# Fitting a minibinder to a YwqK family antitoxin

The site on this YwqK family antitoxin from Cytophagales posed a mixed chemical problem. Its strands and loops presented aromatic rings and leucines among charged side chains and glycines, so a binder had to cover greasy surface without stranding polar groups away from water.

Target sequence: MNVLGYIKKLVVLFFILNVYYCFAQDTTFYDAEHVRSISYLLEDGGRKIVTYYKNGNKSAVEHFKKGDLHGFATYLYPDGTIKGQEMWKNGLLHGNAKYFHPNGLIDKTGDYDRGLYTGKWEHFHPNSKMERVVYYENGLPDGPWKVYNEKGVLIQEGYYENGKEEGNWLFYTNKGRLEFEGMYEDGVRVGDWYYYDKKGRKSKLDKEDY

Starting minibinder, 78 residues: MITINISPLTSNGDIVIKELGEPKIIKVSKNLTDEQLEKVKKEVKKYVKKVRKEAKKRKEKVQIDISMGLFDEFEELL

This is the structural model for those sequences.
């Protein structure tokens, strides 16, 4: 091995030792044999905390700045598959989040703004078909609303405004036949509500039934 | 709607509650002993009960968002 190859090996070893030294600061335990968490002080003054299940598998990887969650957070099921991926800013959920069923398929995804749901949120059944689409503004449902069954059939749709049902709402059977419809205003059913039988015949519901 | 966020912290103290603004913020230390955690759980439960009482008077719903790192500890609040 020449002098240049020796120097390259020393530089690589130096980086490995410094990265390891910089990361391992504090450790907590379930008991004498089982680590609960390891806290690493980062060069920028932030912290990375790795948390474990008692079985030794990681349960979380979290980043902190000035004592608050900041940056990416990853959460895992006991078998090591991803449970959730979140973005944090100054102690509040901020940006895209993804959550997963235990089978590894996506459960839901959407955005946070300063700790509150914002924009489009999509929910998925364990079989990967769409379950629900919800729009949020400042943490409140605001906009289109849709619900699907496990066969991918739309079973409910309507609108929210400022967290309350608003406008025309439609309810379908599990086979997708329109069954009920009517209007909401400020979260309250208003006007006439209608029922449709399996032949599509429309009848008005009595006020007592809605 | 009143939203409560429950999330971990690494700064001093066992618990921080910030009541002003939206969302309301509860921060729980990552390094609690089991005894300290039980005390903090009782304090959080008491605070959530107070918020639910206030929300009921105003005919508002309460949404509790628990960080995944604290979910097992606080899921009973849901």
């Amino acid at each position: 091995m020449n002098v240049l190859g020796y120097i390259k090996k020393l530089v690589v070893l130096f980086f490995i030792l410094n990265v390891y030294y910089c990361f391992a600061q504090d450790t907590t335990f379930y008991d004498a044999e089982h680590v609960r968490s390891i806290s690493y002080l980062l060069e920028d003054g932030g912290r990375k905390i790795v948390t474990y299940y008692k079985n030794g598998n990681k349960s979380a990887v979290e980043h902190f700045k000035k004592g608050d969650l900041h940056g990416f957070a990853t959460y895992l099921y006991p078998d090591g598959t991803i449970k959730g991926q979140e973005m944090w800013k100054n102690g509040l959920l901020h940006g895209n989040a993804k959550y997963f069923h235990p089978n590894g398929l996506i459960d839901k995804t959407g955005d946070y703004d300063r700790g509150l749901y914002t924009g489009k949120w999509e929910h998925f059944h364990p079989n990967s078909k769409m379950e629900r689409v919800v729009y949020y503004e400042n943490g409140l449902p605001d906009g289109p609303w849709k619900v699907y069954n496990e066969k991918g059939v739309l079973i409910q749709e309507g609108y929210y405004e400022n967290g309350k049902e608003e406008g025309n709402w439609l309810f379908y059977t599990n086979k997708g036949r329109l069954e009920f419809e009517g209007m909401y205003e400020d979260g309250v059913r208003v006007g006439d509500w209608y029922y449709y039988d399996k032949k599509g015949r429309k009848s008005k519901l009595d006020k007592e039934d809605y | 709607m009143i939203t409560i966020n429950i999330s971990p912290l690494t700064s001093n103290g066992d618990i921080v509650i910030k009541e002003l603004g939206e969302p309301k913020i509860i921060k729980v230390s990552k390094n609690l002993t089991d005894e300290q955690l039980e005390k903090v759980k009782k304090e959080v439960k008491k605070y959530v009960k107070k918020v639910r009482k206030e929300a009921k008077k105003r005919k508002e719903k309460v949404q509790i968002d628990i960080s995944m790192g604290l979910f097992d500890e606080f899921e009973e609040l849901l």

All structures and outcomes here were computed from models of the interface, and none was measured. Each step modified the current lead, meaning the best design up to that point.

## 1. p.Gly69Ile

With p.Gly69Ile, the design underperformed the starting sequence in silico. This loop glycine had only grazed target Glu62 and Tyr75, and the variant could not be placed reliably. A bulky, β-branched side chain may have crowded the site or strained the loop.

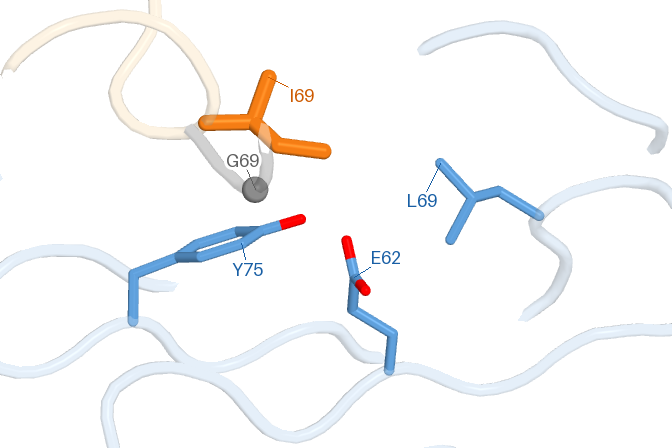
Binder p.Gly69Ile near target Glu62 and Tyr75, with the old residue gray, the new one orange and the target's residues blue. Dashes in these pictures mark polar contacts in a single prediction; some don't hold up in repeat predictions, and the text doesn't count them.

## 2. p.Met68Pro

Computed binding went down with p.Met68Pro. The methionine had rested against target Tyr75, Lys83, Gly84 and Tyr99, whereas proline left the pose uncertain. Proline probably lacked the reach to cover that patch, and it also restricts the backbone.

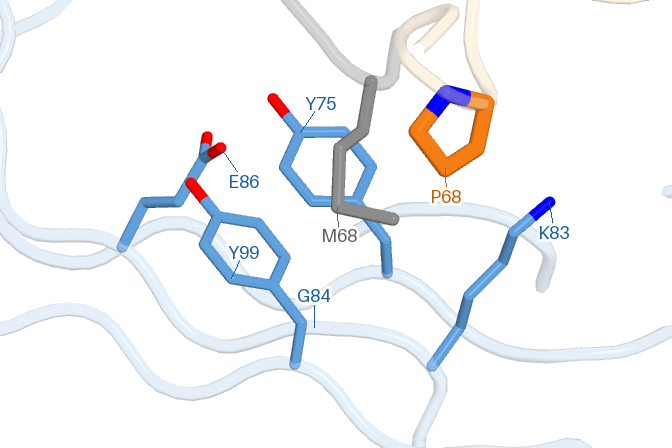
Binder p.Met68Pro beside target Tyr75, Lys83, Gly84 and Tyr99.

## 3. p.Ile25Leu and p.Lys30Ile

The pair p.Ile25Leu and p.Lys30Ile was predicted to bind worse. Binder Ile25 had touched target Leu92, while binder Lys30 lay across target Ile49 and Phe64, hydrogen-bonded to Thr51 and formed a salt bridge with Glu62. No dependable pose emerged. Losing the lysine's amine was a plausible cause, although neither replacement was tested alone.

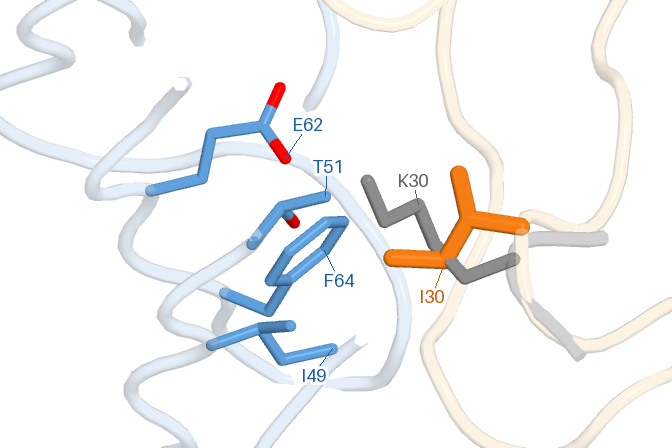
Binder p.Lys30Ile, overlaid on the earlier pose, with target Ile49, Thr51, Glu62 and Phe64.

## 4. p.Asp65Met

With p.Asp65Met, the design outperformed the starting sequence in silico and became the current lead. Aspartate, on the binder's fourth strand, had scarcely reached target Gly115 and Tyr117. Methionine settled against target Tyr112 and Tyr117, whose rings likely suited a flexible nonpolar chain better than a carboxylate.

Elsewhere, binder Asn5 gained a hydrogen bond to the target's Gly115 backbone, and binder Gln63 and Met68 met target Tyr117 and Glu86, respectively.

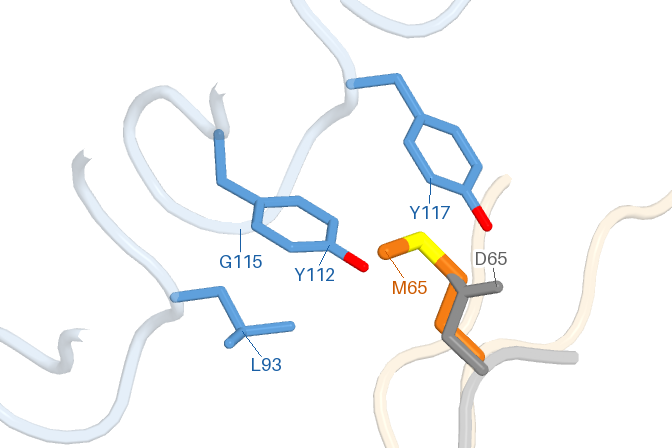
Binder p.Asp65Met beside target Tyr112, Gly115 and Tyr117.

## 5. p.Asn5Arg

Computed binding fell sharply with p.Asn5Arg. This first-strand asparagine had bonded to the backbone of target Gly115, and arginine gave no trustworthy pose. Its length and charge may have been hard to accommodate there.

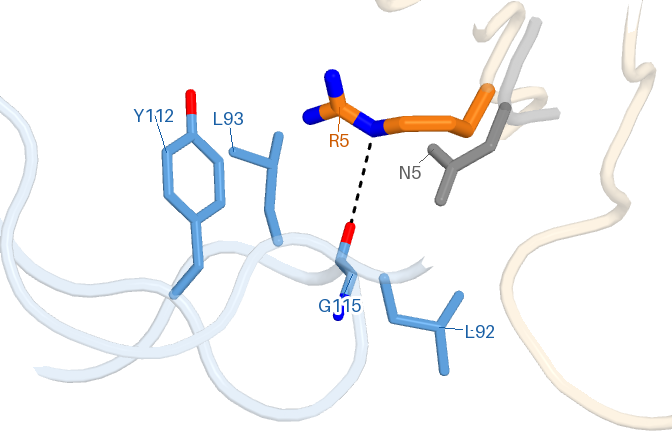
Binder p.Asn5Arg near target Leu92, Tyr112 and Gly115.

## 6. p.Ser7Arg

The p.Ser7Arg variant was expected to be a much weaker binder. Serine, further along the same strand, had sat against target Trp88. The complex became uncertain with arginine, perhaps because the indole ring left room for only a small neighbor.

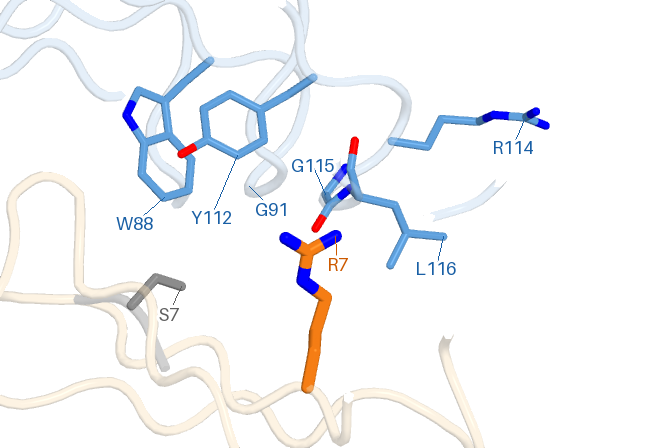
Binder p.Ser7Arg, overlaid on the earlier pose, with target Trp88, Tyr112 and Arg114.

## 7. p.Ile25Leu and p.Gly69Ala

Combining p.Ile25Leu with p.Gly69Ala left computed binding about level, so neither was kept. Leucine touched target Leu92 more lightly than isoleucine had, and alanine, like glycine, only brushed target Glu62 and Tyr75. Binder Thr10 gained a hydrogen bond to the target's Gly67 backbone, while binder Met68 lost contact with target Glu86.

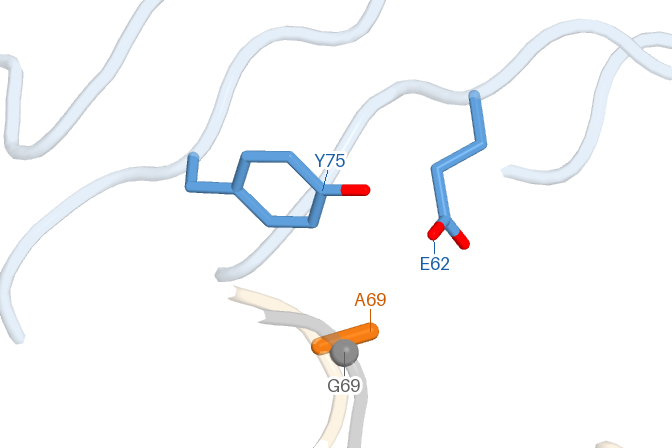
Binder p.Gly69Ala beside target Glu62 and Tyr75.

## 8. p.Lys27Arg and p.Met68Arg

Together, p.Lys27Arg and p.Met68Arg underperformed badly in silico. Binder Lys27, on the third strand, had formed a salt bridge with target Asp68, and binder Met68 had covered target Tyr75, Lys83, Glu86 and Tyr99. The variant had no reliable placement. Since position 27 kept its charge, the new positive charge near target Lys83 was the likelier culprit, though it was not isolated.

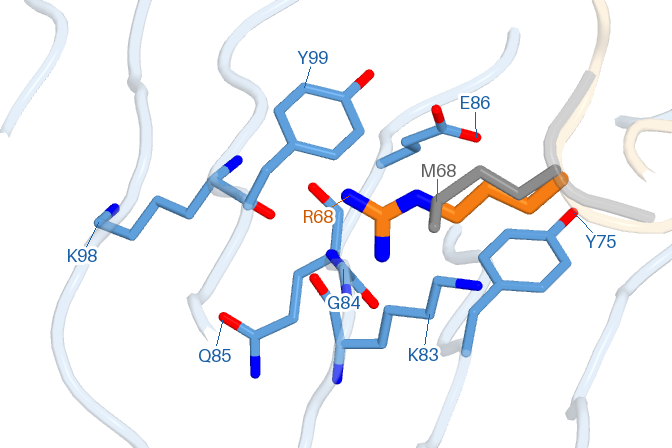
Binder p.Met68Arg, overlaid on the earlier pose, with target Tyr75, Lys83, Glu86 and Tyr99.

## 9. p.Leu9Thr and p.Thr10Met

The pair p.Leu9Thr and p.Thr10Met was predicted to bind better and became the current lead. Leucine on the first strand had hardly engaged target Phe64 and Gly67, whereas threonine hydrogen-bonded to the Gly67 backbone.

In the adjoining loop, methionine preserved position 10's contact with target Phe64 and its backbone bond to Gly67, adding packing against Ile49 and Gly67. Binder Glu22 also reached target Leu116. Either replacement could have driven the gain.

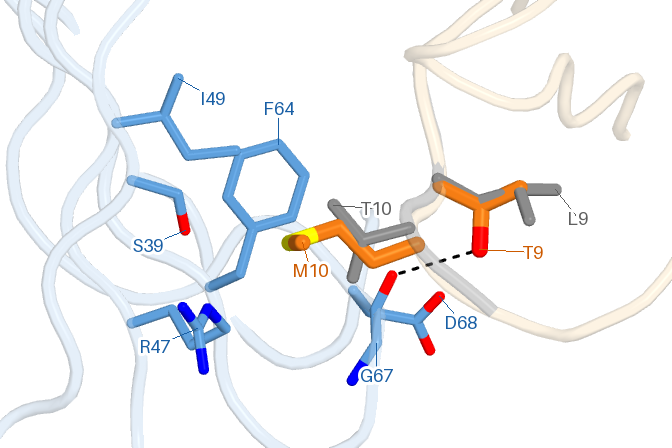
Binder p.Leu9Thr and p.Thr10Met with target Ile49, Phe64 and Gly67.

## 10. p.Met10Thr and p.Pro23Glu

Computed binding went up with p.Met10Thr and p.Pro23Glu, and both were carried forward. The restored threonine gave up methionine's extra packing but kept the backbone bond. On the third strand, proline had leaned on target Leu116, while glutamate merely skimmed target Leu92.

Binder Asn5 gained contact with target Leu92, and binder Gln63 traded packing on target Tyr117 for a hydrogen bond to the Gly139 backbone. Binder Glu22 and Ile25 lost their packing on target Leu116 and Leu92, respectively. These mixed changes did not clearly explain the improvement.

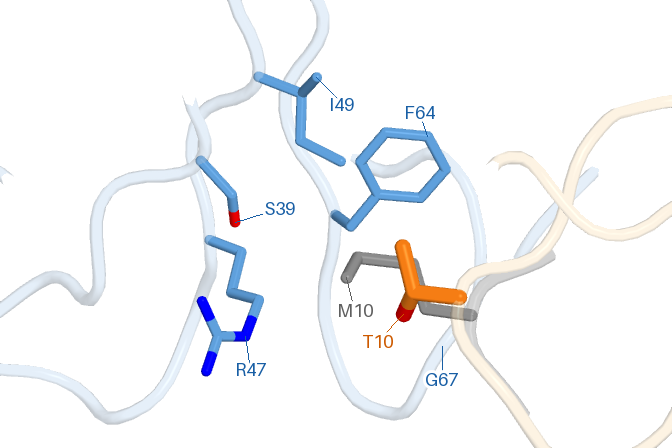
Binder p.Met10Thr near target Ile49, Phe64 and Gly67.

## 11. p.Thr10Gln and p.Ser11His

A far weaker binder was expected from p.Thr10Gln with p.Ser11His. Glutamine made the same contacts that methionine had made in this loop. Histidine, like serine, only grazed target Lys66 and Gly67, and it also brushed Asp68. The contacts offered no explanation for so large a drop.

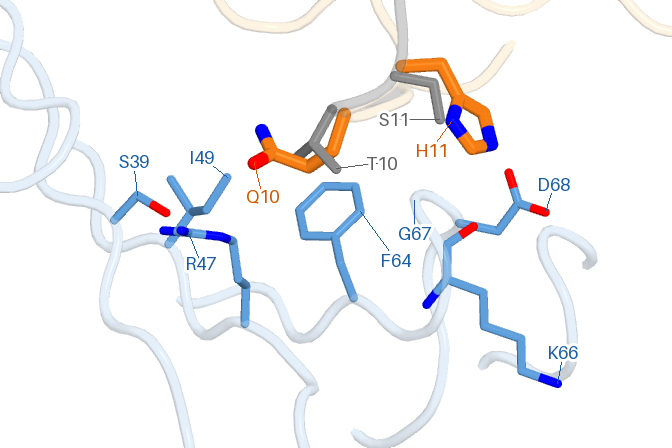
Binder p.Thr10Gln and p.Ser11His with target Ile49, Phe64, Lys66, Gly67 and Asp68.

## 12. p.Asp34Met and p.Gly69Met

The variant carrying p.Asp34Met and p.Gly69Met underperformed the current lead in silico. Position 34, in the binder's first helix, lost its salt bridge to target Arg36 and found no steady substitute. Binder Met69 packed against target Thr51 and Tyr75, binder Met1 reached target Leu116, and binder Glu23 paired with target Arg114. The lost bridge, bulk at position 69, or both may have outweighed those additions.

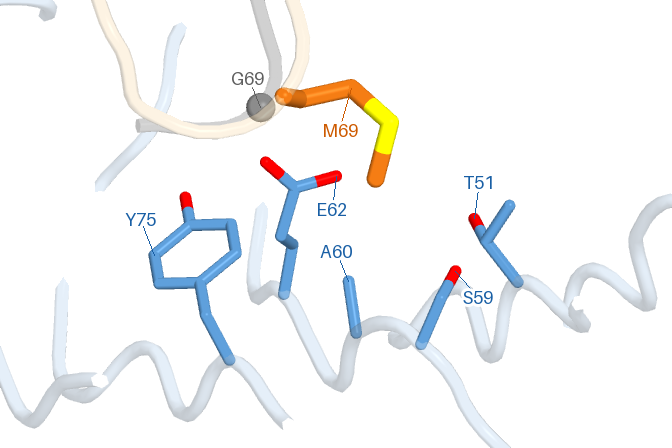
Binder p.Gly69Met beside target Thr51, Glu62 and Tyr75.

## 13. p.Pro8Ala

The design was predicted to bind far worse after p.Pro8Ala. This first-strand proline had nestled against target Phe64 and Leu69, and alanine yielded no convincing pose. The ring probably supplied both nonpolar surface and a useful backbone shape.

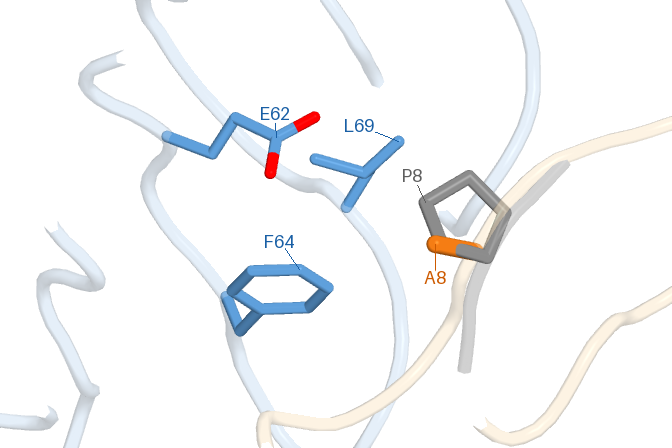
Binder p.Pro8Ala near target Phe64 and Leu69.

## 14. p.Thr3Val and p.Thr9Val

Introducing p.Thr3Val and p.Thr9Val lowered computed binding. Each exchanged a first-strand hydroxyl for a methyl group. Position 3 still touched target Leu116, but position 9 now lay against target Gly67 without its hydrogen bond. That suggested a role for the binder's Thr9 hydroxyl, although the paired change could not establish it.

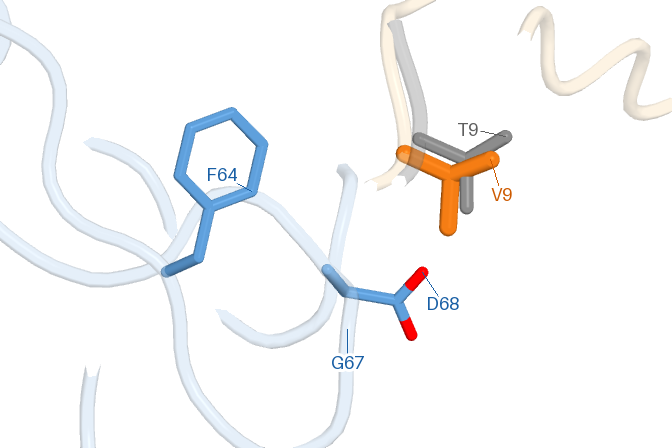
Binder p.Thr9Val with target Phe64, Gly67 and Asp68.

## 15. p.Leu32Tyr and p.Gly69Ala

Predicted binding was essentially unchanged by p.Leu32Tyr and p.Gly69Ala, and the current lead stood. The loop leucine had only just reached target Arg36, and tyrosine made no consistent contact. Alanine again stayed at the fringe of target Glu62 and Tyr75.

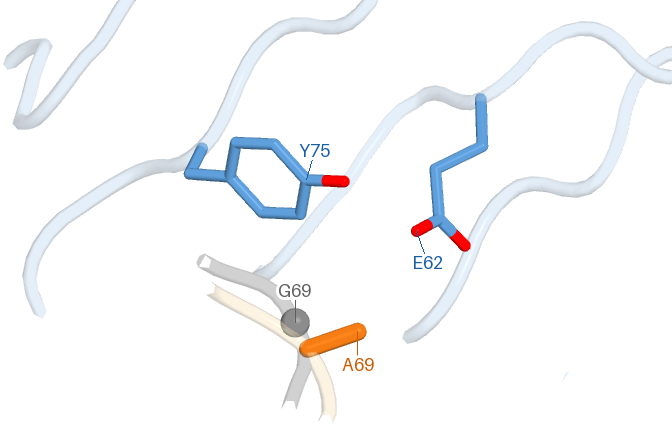
Binder p.Gly69Ala near target Glu62 and Tyr75.

## 16. p.Asn5His

The p.Asn5His variant was expected to be a stronger binder and was kept. Asparagine had by then been resting on target Leu92, and histidine covered both Leu92 and Gly115. Its compact, flat ring may have fitted a space that asparagine underfilled and arginine overran.

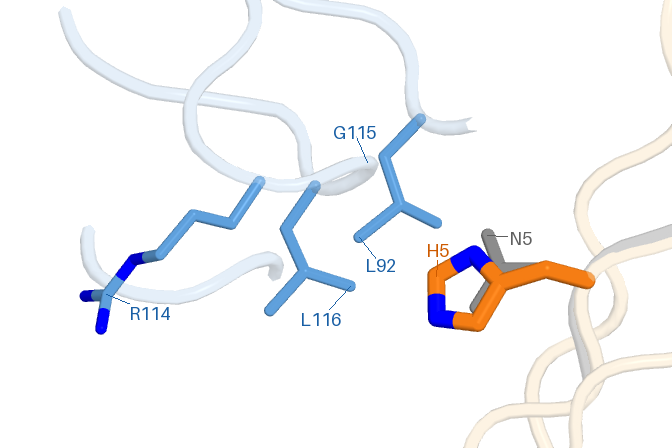
Binder p.Asn5His beside target Leu92 and Gly115.

## The resulting design

The design from step 16 was the best overall and was predicted to bind far better than the start, with a confidently modelled interface. It carried p.Asn5His, p.Leu9Thr, p.Pro23Glu and p.Asp65Met.

Final sequence: MITIHISPTTSNGDIVIKELGEEKIIKVSKNLTDEQLEKVKKEVKKYVKKVRKEAKKRKEKVQIMISMGLFDEFEELL

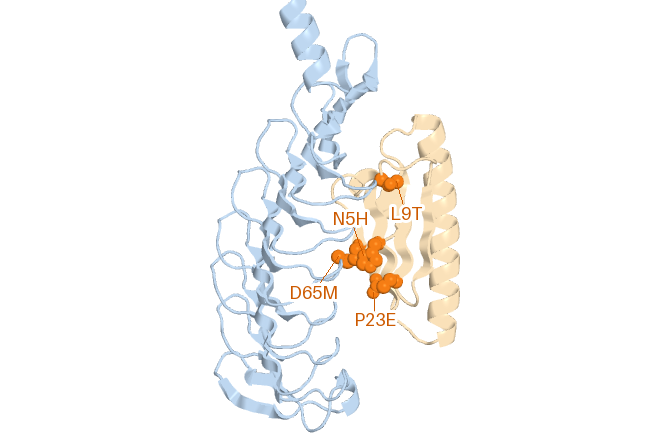
The final complex, with the target pale blue, the binder pale orange and the side chains that differ from the start as orange spheres.

## What this target wants

The predictions favored nonpolar side chains on the target's aromatic patches: binder Met65 on target Tyr112 and Tyr117, binder Met68 on target Tyr75 and Tyr99, and binder Pro8 on target Phe64 and Leu69. They also favored a compact ring at binder position 5 and small Ser7 against target Trp88.

Around these, the preferred design kept binder Lys27, Lys30 and Asp34 paired with target Asp68, Glu62 and Arg36, respectively. Binder Thr9 and Thr10 hydrogen-bonded to the backbone of target Gly67, and binder Gln63 to that of target Gly139.

On the binder, the models argued against arginine at 5 or 7, alanine at 8, proline at 68 and isoleucine at 69. Less certainly, because the evidence came from paired replacements, they also discouraged arginine at 68, glutamine at 10 with histidine at 11, and removing the polar groups at 9, 30 or 34.